# Fitting a minibinder to a hemerythrin-like domain

A helical surface with exposed aliphatic side chains among charged and amide groups poses a chemical problem: a binder must cover the greasy parts without depriving the polar ones of partners. Here that surface belonged to a hemerythrin-like domain-containing protein from Alphaproteobacteria. All structures and binding effects below were predicted by computer, and none was measured experimentally.

Target: MPLMQWDAALDIGVEAMNEDHREILDVMNQIHDAHGRGQSGAVINLLVANLAEVCSAHFADEEAYMARIGYPGLASHKIIHQHLLGEYAKHAEAIKANGGRANDEFFGFLRRWLVAHIKGIDAKYGAHAKGAKLRA

Starting minibinder, 81 residues: MSLSEKFSKEFRKYLEKLLKEVLGDKEVEIREIRDFWVVFIREPDKKIPDTAVILPAKKHYFKILAENVTEEEAEEVVKAQ

Computed backbone of the complex, before any changes:
């Protein structure tokens, strides 16, 4: 069973960013699947470290996109991105210290983390991008 | 150097950095078979290495296609792609 499946409620109207979000979801599902099959701590730690880099790269791309479209909330969004990466890093360190073993708390965090980010804040710059296209 | 060769070099640097960060002193072997990378991870307390068959997709994004497979099984996974 995947941790989360992509659904239309996650579509923010910016396909390049939707694709990045699907990649993040894919790595989350890879971690969950590997954990459920009892894969080695080395493989779990590799995937957990990779998710941090995928998210960091996505946040940089997202911030660049928001700058290009003149999104007025860019500065606040950057702060939220830094906070989200910090929260993830705490979980990643705990997993590493526990021999690469994830737990239900981590997977619950991943679900809330992704949904809150996409639905809570990313949709706003998607709506701004749509308005900018109509005015152009 | 072609864009494909540049991507492969950049991804290899990324993967090696990531493996070193995560695995520390564990012995790691990476074999590149066509567009796939097979990683063998030896732990001091294990006789059989952990394995992962990796498909690079972007600089910081890859898919793991198979885990904990023998060398022969890894080659079969690559061949079936």
């Amino acid at each position: 069973m995947p941790l989360m499946q992509w659904d239309a409620a996650l579509d923010i109207g910016v396909e390049a960013m939707n694709e990045d979000h699907r990649e993040i979801l894919d790595v989350m599902n890879q971690i969950h699947d590997a954990h459920g099959r009892g894969q080695s701590g080395a493989v779990i730690n590799l995937l957990v470290a990779n998710l941090a880099e995928v998210c960091s790269a996505h946040f940089a791309d997202e911030e660049a996109y928001m700058a290009r479209i003149g999104y007025p909330g860019l500065a606040s969004h950057k702060i939220i991105h830094q906070h989200l990466l910090g929260e993830y890093a705490k979980h990643a360190e705990a997993i590493k210290a526990n021999g690469g073993r994830a737990n239900d708390e981590f997977f619950g965090f991943l679900r809330r983390w992704l949904v809150a980010h996409i639905k809570g804040i990313d949709a706003k710059y998607g709506a701004h991008a749509k308005g900018a296209k109509l005015r152009a | 150097m072609s864009l494909s060769e540049k991507f492969s070099k950049e991804f290899r640097k990324y993967l090696e950095k990531l493996l070193k960060e995560v695995l520390g002193d564990k012995e790691v072997e990476i074999r590149e078979i066509r567009d796939f990378w097979v990683v063998f991870i030896r732990e001091p307390d294990k006789k059989i290495p952990d394995t992962a068959v990796i498909l690079p997709a972007k600089k910081h994004y890859f898919k793991i296609l198979a885990e904990n497979v023998t060398e022969e099984e890894a080659e079969e996974v690559v061949k079936a792609q």

Each round was compared with the baseline, the best design up to then. Replaced residues are always the binder's, and the residues they contact are the target's.

## Round 1: D50E, F62P

Asp50, on strand 3, hydrogen-bonded to target Ser40, while Phe62, on strand 4, lay against Leu46 and Asn50. The pair was predicted to impair binding severely, and no reliable complex emerged. Proline lacks a backbone NH and may have disrupted the strand, though neither replacement was tested alone.

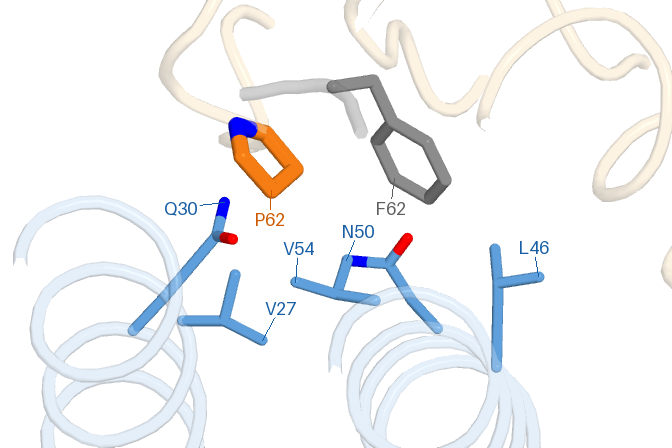
F62P near target Leu46 and Asn50, with the old side chain gray, the new one orange and target residues blue. Each close-up shows one of several predicted models, with close polar atoms joined by dashes; some don't hold up in repeat predictions, and the text doesn't count them.

## Round 2: L18I, I41L, E43T, E67N

Leu18, on helix 1, touched target Leu46, Ala49 and Asn50. Ile41 met Ala42, which Glu43 only grazed, and Glu67 formed a salt bridge with Arg37 while contacting Gln39 and Val43.

Predicted binding hardly changed, so the baseline stayed. Ile18 kept only Leu46, Leu41 and Thr43 made little or no contact, and Asn67 lost the salt bridge, suggesting that this ion pair was dispensable.

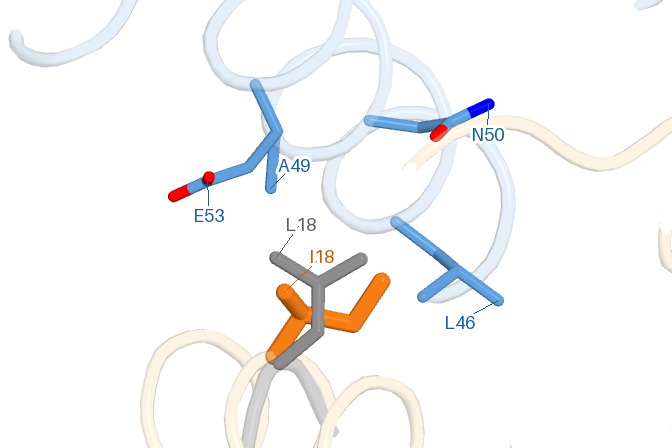
L18I beside target Leu46, Ala49 and Asn50.

## Round 3: E21R, E67Y

Glu21, on helix 1, made a backbone hydrogen bond to target Lys96, and Glu67, on strand 4, paired with Arg37. This variant was predicted to bind far more tightly and became the baseline.

Arg21 kept the backbone bond and added a salt bridge with Glu53. Tyr67 hydrogen-bonded to Asp33 and lay across Ala34, Arg37, Gln39 and Val43, although binder Val22 lost Leu46. Better charge pairing and the ring's broad coverage could both have contributed.

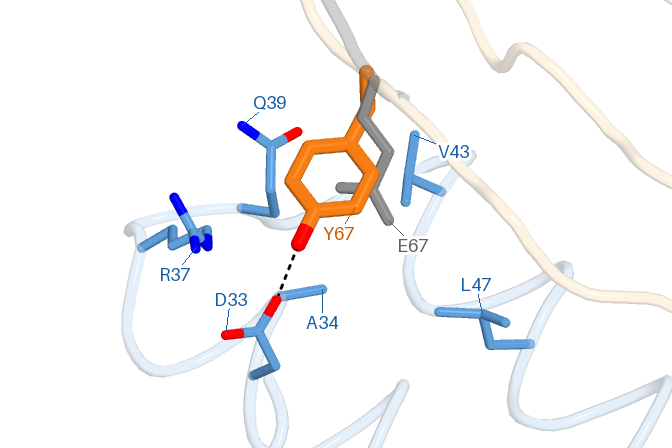
E67Y among target Asp33, Ala34, Arg37, Gln39 and Val43.

## Round 4: K17R, L18T, L23G, F62Y

Lys17 paired with target Glu53, and loop residue Leu23 touched Ala42. Leu18 and Phe62 shared Leu46 and Asn50, with Phe62 also making a backbone hydrogen bond to Gln30.

Predicted binding weakened drastically, leaving no trustworthy arrangement to inspect. Removing two leucines plausibly cost too much hydrophobic surface.

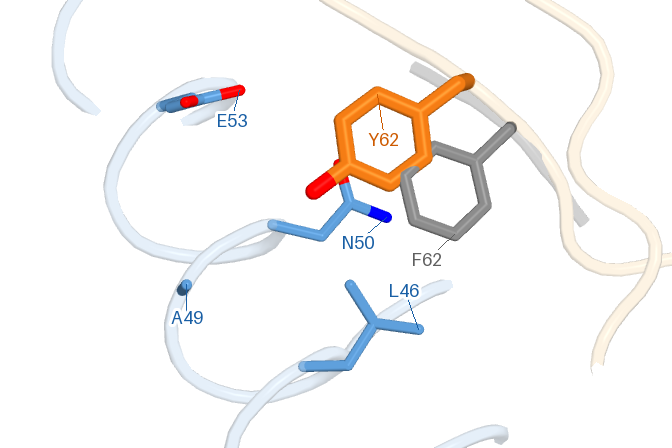
F62Y near target Leu46, Ala49, Asn50 and Glu53.

## Round 5: L18A, F62Y

Both original side chains covered target Leu46 and Asn50. Replacing them was predicted to weaken binding greatly.

Ala18 made no lasting contact, and Tyr62 kept Asn50 and the Gln30 backbone bond but lost Leu46. Uncovering that leucine from both sides was a likely cause.

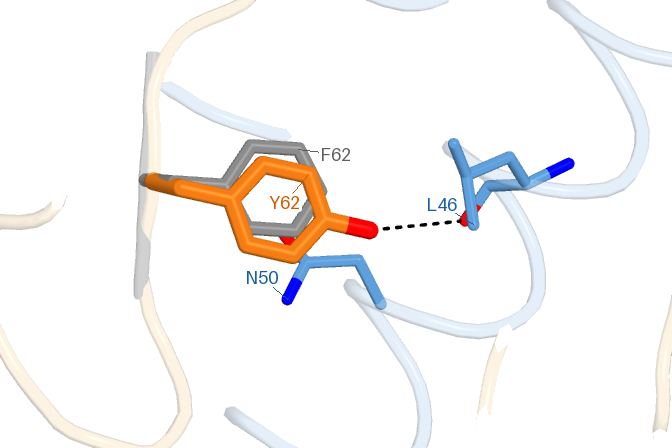
F62Y beside target Leu46 and Asn50.

## Round 6: F62L, Y67I

Phe62 touched target Leu46, Asn50 and Gln30, while Tyr67 spanned the patch from Asp33 to Val43. The variant was predicted to bind more weakly.

Leu62 retained its side-chain contacts, but its backbone bonded to Asn50 instead of Gln30. Ile67 reached only Gln39 and Val43, and binder Arg21 lost its bond to Lys96. The shorter reach at 67 may explain part of the decline.

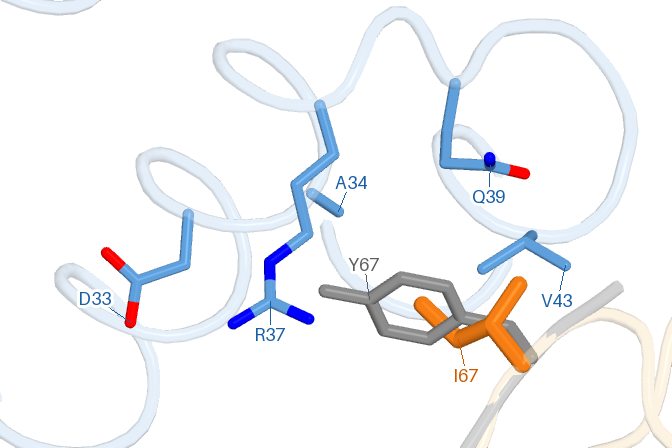
Y67I among target Asp33, Ala34, Arg37, Gln39 and Val43.

## Round 7: L18N, L23W

Leu18 sat against target Leu46, Ala49 and Asn50, and Leu23 against Ala42. A large loss of binding was predicted.

Asn18 merely brushed its neighbors, whereas Trp23 touched Gly41 and Ala42, and binder His60 gained Glu53. Those additions apparently could not offset putting a polar amide over a largely nonpolar spot.

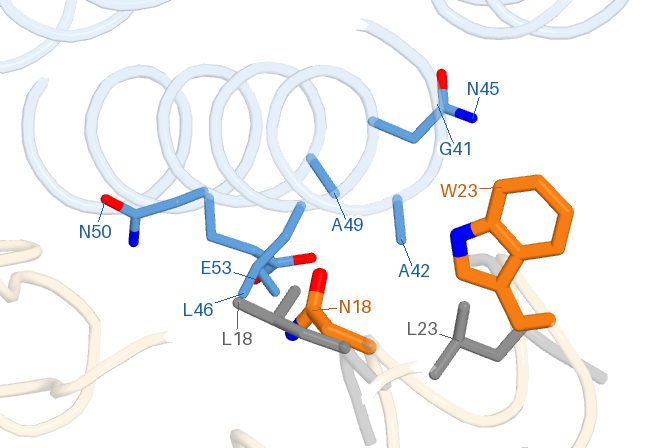
L18N and L23W with target Gly41, Ala42, Leu46, Ala49 and Asn50.

## Round 8: L18K, T51F, K58R, K63L

Leu18 covered the target's Leu46 patch, and Lys58 formed a salt bridge with Glu23. Thr51 grazed Val43, as Lys63 did Asp26 and Gln30.

The set was predicted to impair binding heavily, and the binder could not be placed with confidence. Burying a charge at 18 was one possible cause among four changes.

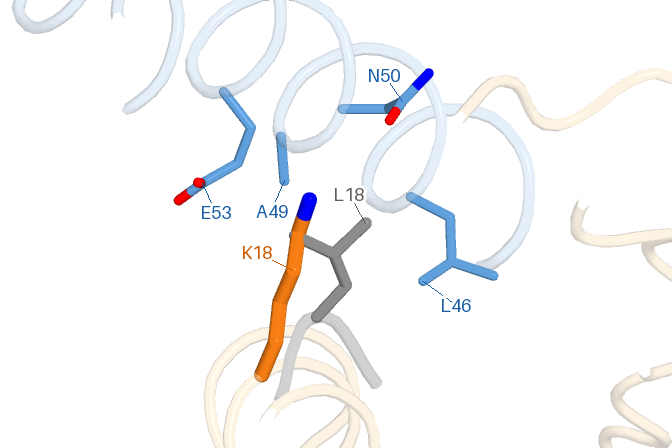
L18K near target Leu46, Ala49, Asn50 and Glu53.

## Round 9: Y67R

Tyr67 hydrogen-bonded to target Asp33 and rested on Ala34, Arg37, Gln39 and Val43. This single replacement was predicted to weaken binding.

Arg67 gained a salt bridge with Asp33 and a hydrogen bond to Gln39, but brought its positive charge close to Arg37. Binder Phe62 and Asn68 lost their bonds to Gln30 and Gln39, respectively. Repulsion and the missing ring probably outweighed the new ion pair.

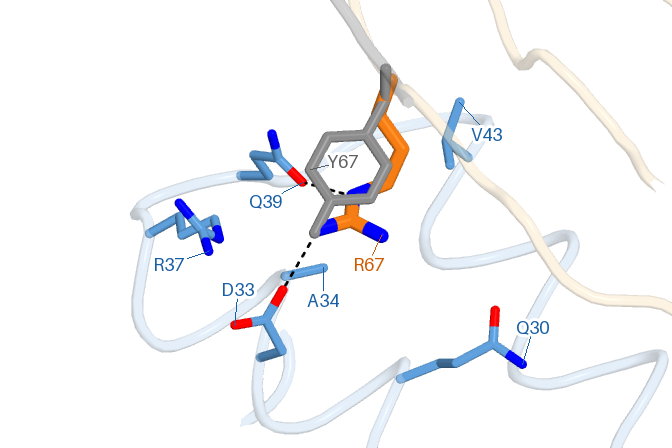
Y67R with target Asp33, Ala34, Arg37 and Gln39.

## Round 10: L18I, F62Y, K63P, N68M

Leu18 and Phe62 flanked target Leu46, Lys63 lightly touched Asp26 and Gln30, and Asn68 hydrogen-bonded to Gln39. Much weaker binding was predicted, with no dependable binding geometry.

Ile18 had been tolerated in round 2, so suspicion fell more on the others, including another proline in strand 4.

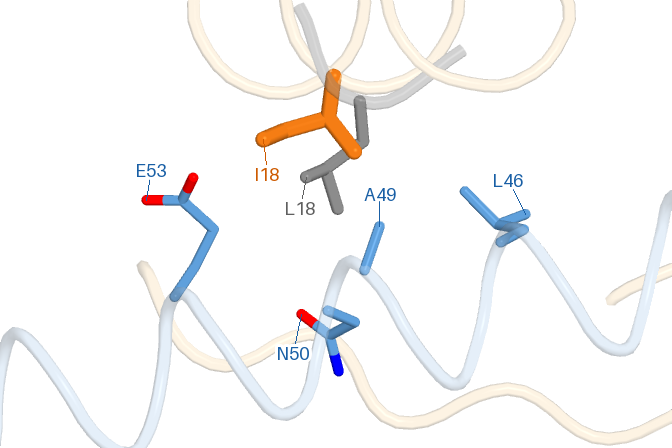
L18I near target Leu46, Ala49, Asn50 and Glu53.

## Round 11: L18F, I41F, K58Y, Y61W

Leu18 met the target's Leu46 patch, and Ile41 met Ala42. In a binder loop, Lys58 paired with Glu23, while Tyr61 touched Glu23 and Val27 and hydrogen-bonded to Asp26.

The variant was predicted to bind about as well as the baseline, which was retained. The binder shifted: Phe18 added Glu53 and Phe41 added Val43 and Leu46, but Tyr58 and Trp61 made no steady contact. Extra hydrophobic coverage may have balanced the lost polar interactions.

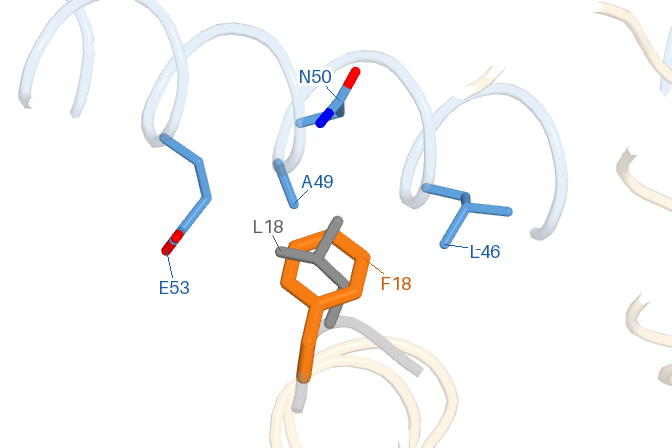
L18F against target Leu46, Ala49, Asn50 and Glu53.

## Round 12: L19R, V22I

On helix 1, Leu19 contacted target Leu46 and Val22 contacted Asn45. Together, the replacements were predicted to impair binding sharply.

Arg19 found no stable partner, Ile22 touched Ala49 and made a backbone bond to Lys96, and binder Leu23 lost Ala42. Once again, reduced nonpolar cover on Leu46 offered a likely explanation.

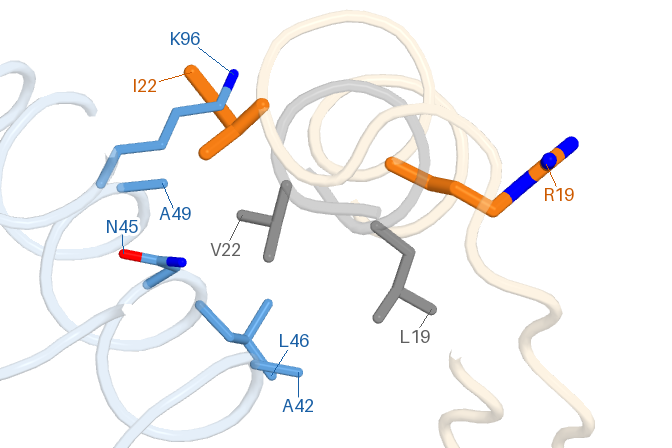
V22I and L19R near target Ala42, Asn45, Leu46, Ala49 and Lys96.

## Round 13: L15E, Y67L

Leu15, on helix 1, had no persistent target contact, whereas Tyr67 covered the Arg37 patch. This design was predicted to bind far more weakly and yielded no credible complex. Besides the loss of the ring, a charge at 15 might have disturbed the binder's own packing.

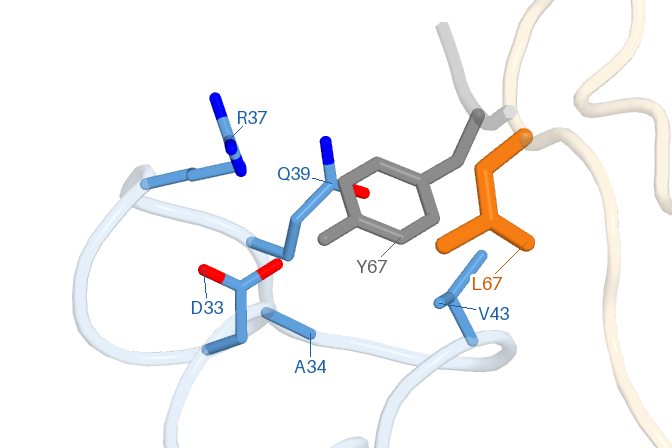
Y67L near target Asp33, Ala34, Arg37, Gln39 and Val43.

## Round 14: L15Y

Here Leu15, which did not steadily touch the target, was changed alone. The replacement was predicted to impair binding.

Tyr15 made no steady contact either, but binder Tyr14 switched its hydrogen bond from Asn50 to Glu53, Leu18 lost Asn50, and Arg21 lost Lys96. The bulkier ring may have nudged helix 1 out of position.

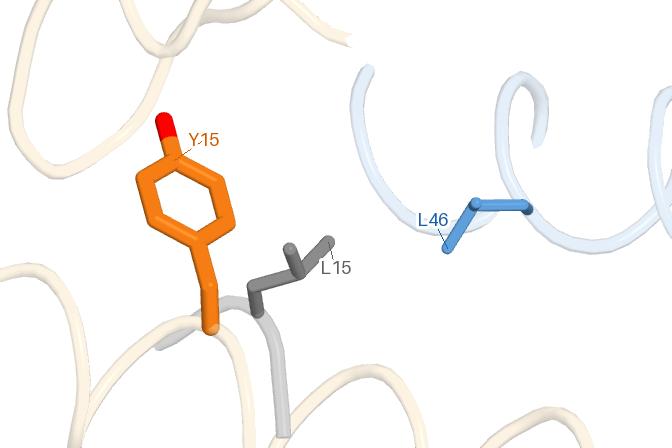
L15Y with target Leu46.

## Round 15: H60Y

Loop residue His60 only skimmed target Asn50, Val54 and Ala57. Tyrosine was predicted to strengthen binding, and this design became the baseline.

Tyr60 lay against Glu53, Val54 and Ala57 and made a backbone hydrogen bond to Asn50, although binder Phe62 lost Leu46. The larger ring probably covered surface that histidine had scarcely reached.

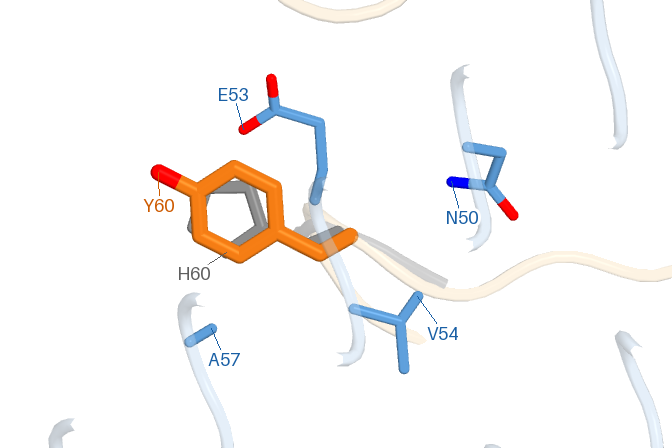
H60Y against target Asn50, Glu53, Val54 and Ala57.

## Round 16: G24P, K26Y, D50E, A52L

Gly24 and Lys26, in a loop, and Ala52, on strand 3, had no lasting target contacts. Asp50 by now only grazed Ala42. The combination was predicted to improve binding greatly and was kept.

Tyr26 reached Ala42, Glu50 hydrogen-bonded to Ser40, and Leu52 met Val43. Pro24 made no contact but may have stiffened the loop. Binder Phe62 gained Leu47 and Ile64 settled against Gln30, while the Arg21–Lys96, Ile41–Ala42 and Tyr67–Asp33 contacts disappeared. No single replacement could be credited, but the presence of D50E here pointed toward F62P as the problem in round 1.

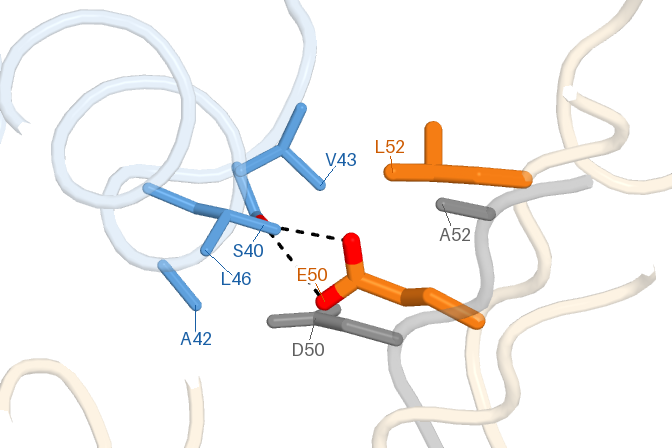
D50E and A52L with target Ser40, Ala42, Val43 and Leu46.

## The resulting design

The round 16 design was the overall best, predicted to bind far more tightly than the start through a confidently modelled interface. It carried E21R, G24P, K26Y, D50E, A52L, H60Y and E67Y.

Final sequence: MSLSEKFSKEFRKYLEKLLKRVLPDYEVEIREIRDFWVVFIREPDKKIPETLVILPAKKYYFKILAYNVTEEEAEEVVKAQ

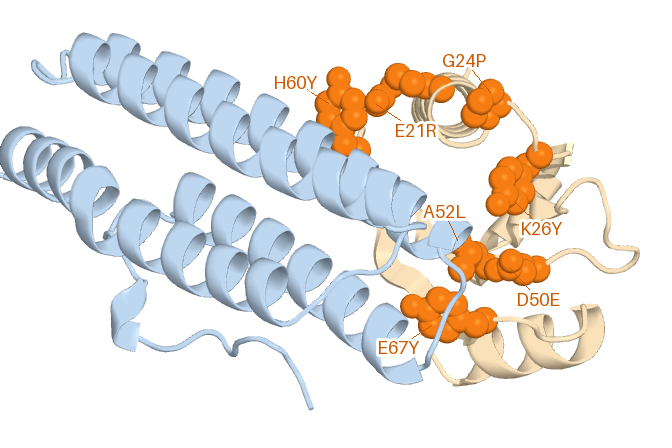
The final complex, with the target pale blue, the binder pale orange and side chains that differ from the start as orange spheres.

## What this target wants

The predictions favor sizeable nonpolar side chains at binder positions 18 and 19 over target Leu46, with Phe62 and Ile64 beside Leu47 and bonded through the backbone to Gln30. They favor tyrosine at 60, over Val54 and Ala57, and at 67, over Ala34 and Arg37. Tyr26, Glu50 and Leu52, supported only as a group, extend coverage across target Ser40 to Val43.

Around these, the best model paired binder Arg21 with Glu53 and Lys58 with Asp20 and Glu23, while Tyr14 and Tyr61 hydrogen-bonded to Asn50 and Asp26, respectively.

The predictions disfavor arginine at 67 and tyrosine at 15, each tested alone. Evidence from combined replacements also argues against small or polar residues at 18, a charge at 15 or 19, tyrosine at 62, aliphatic residues at 67 and proline in strand 4.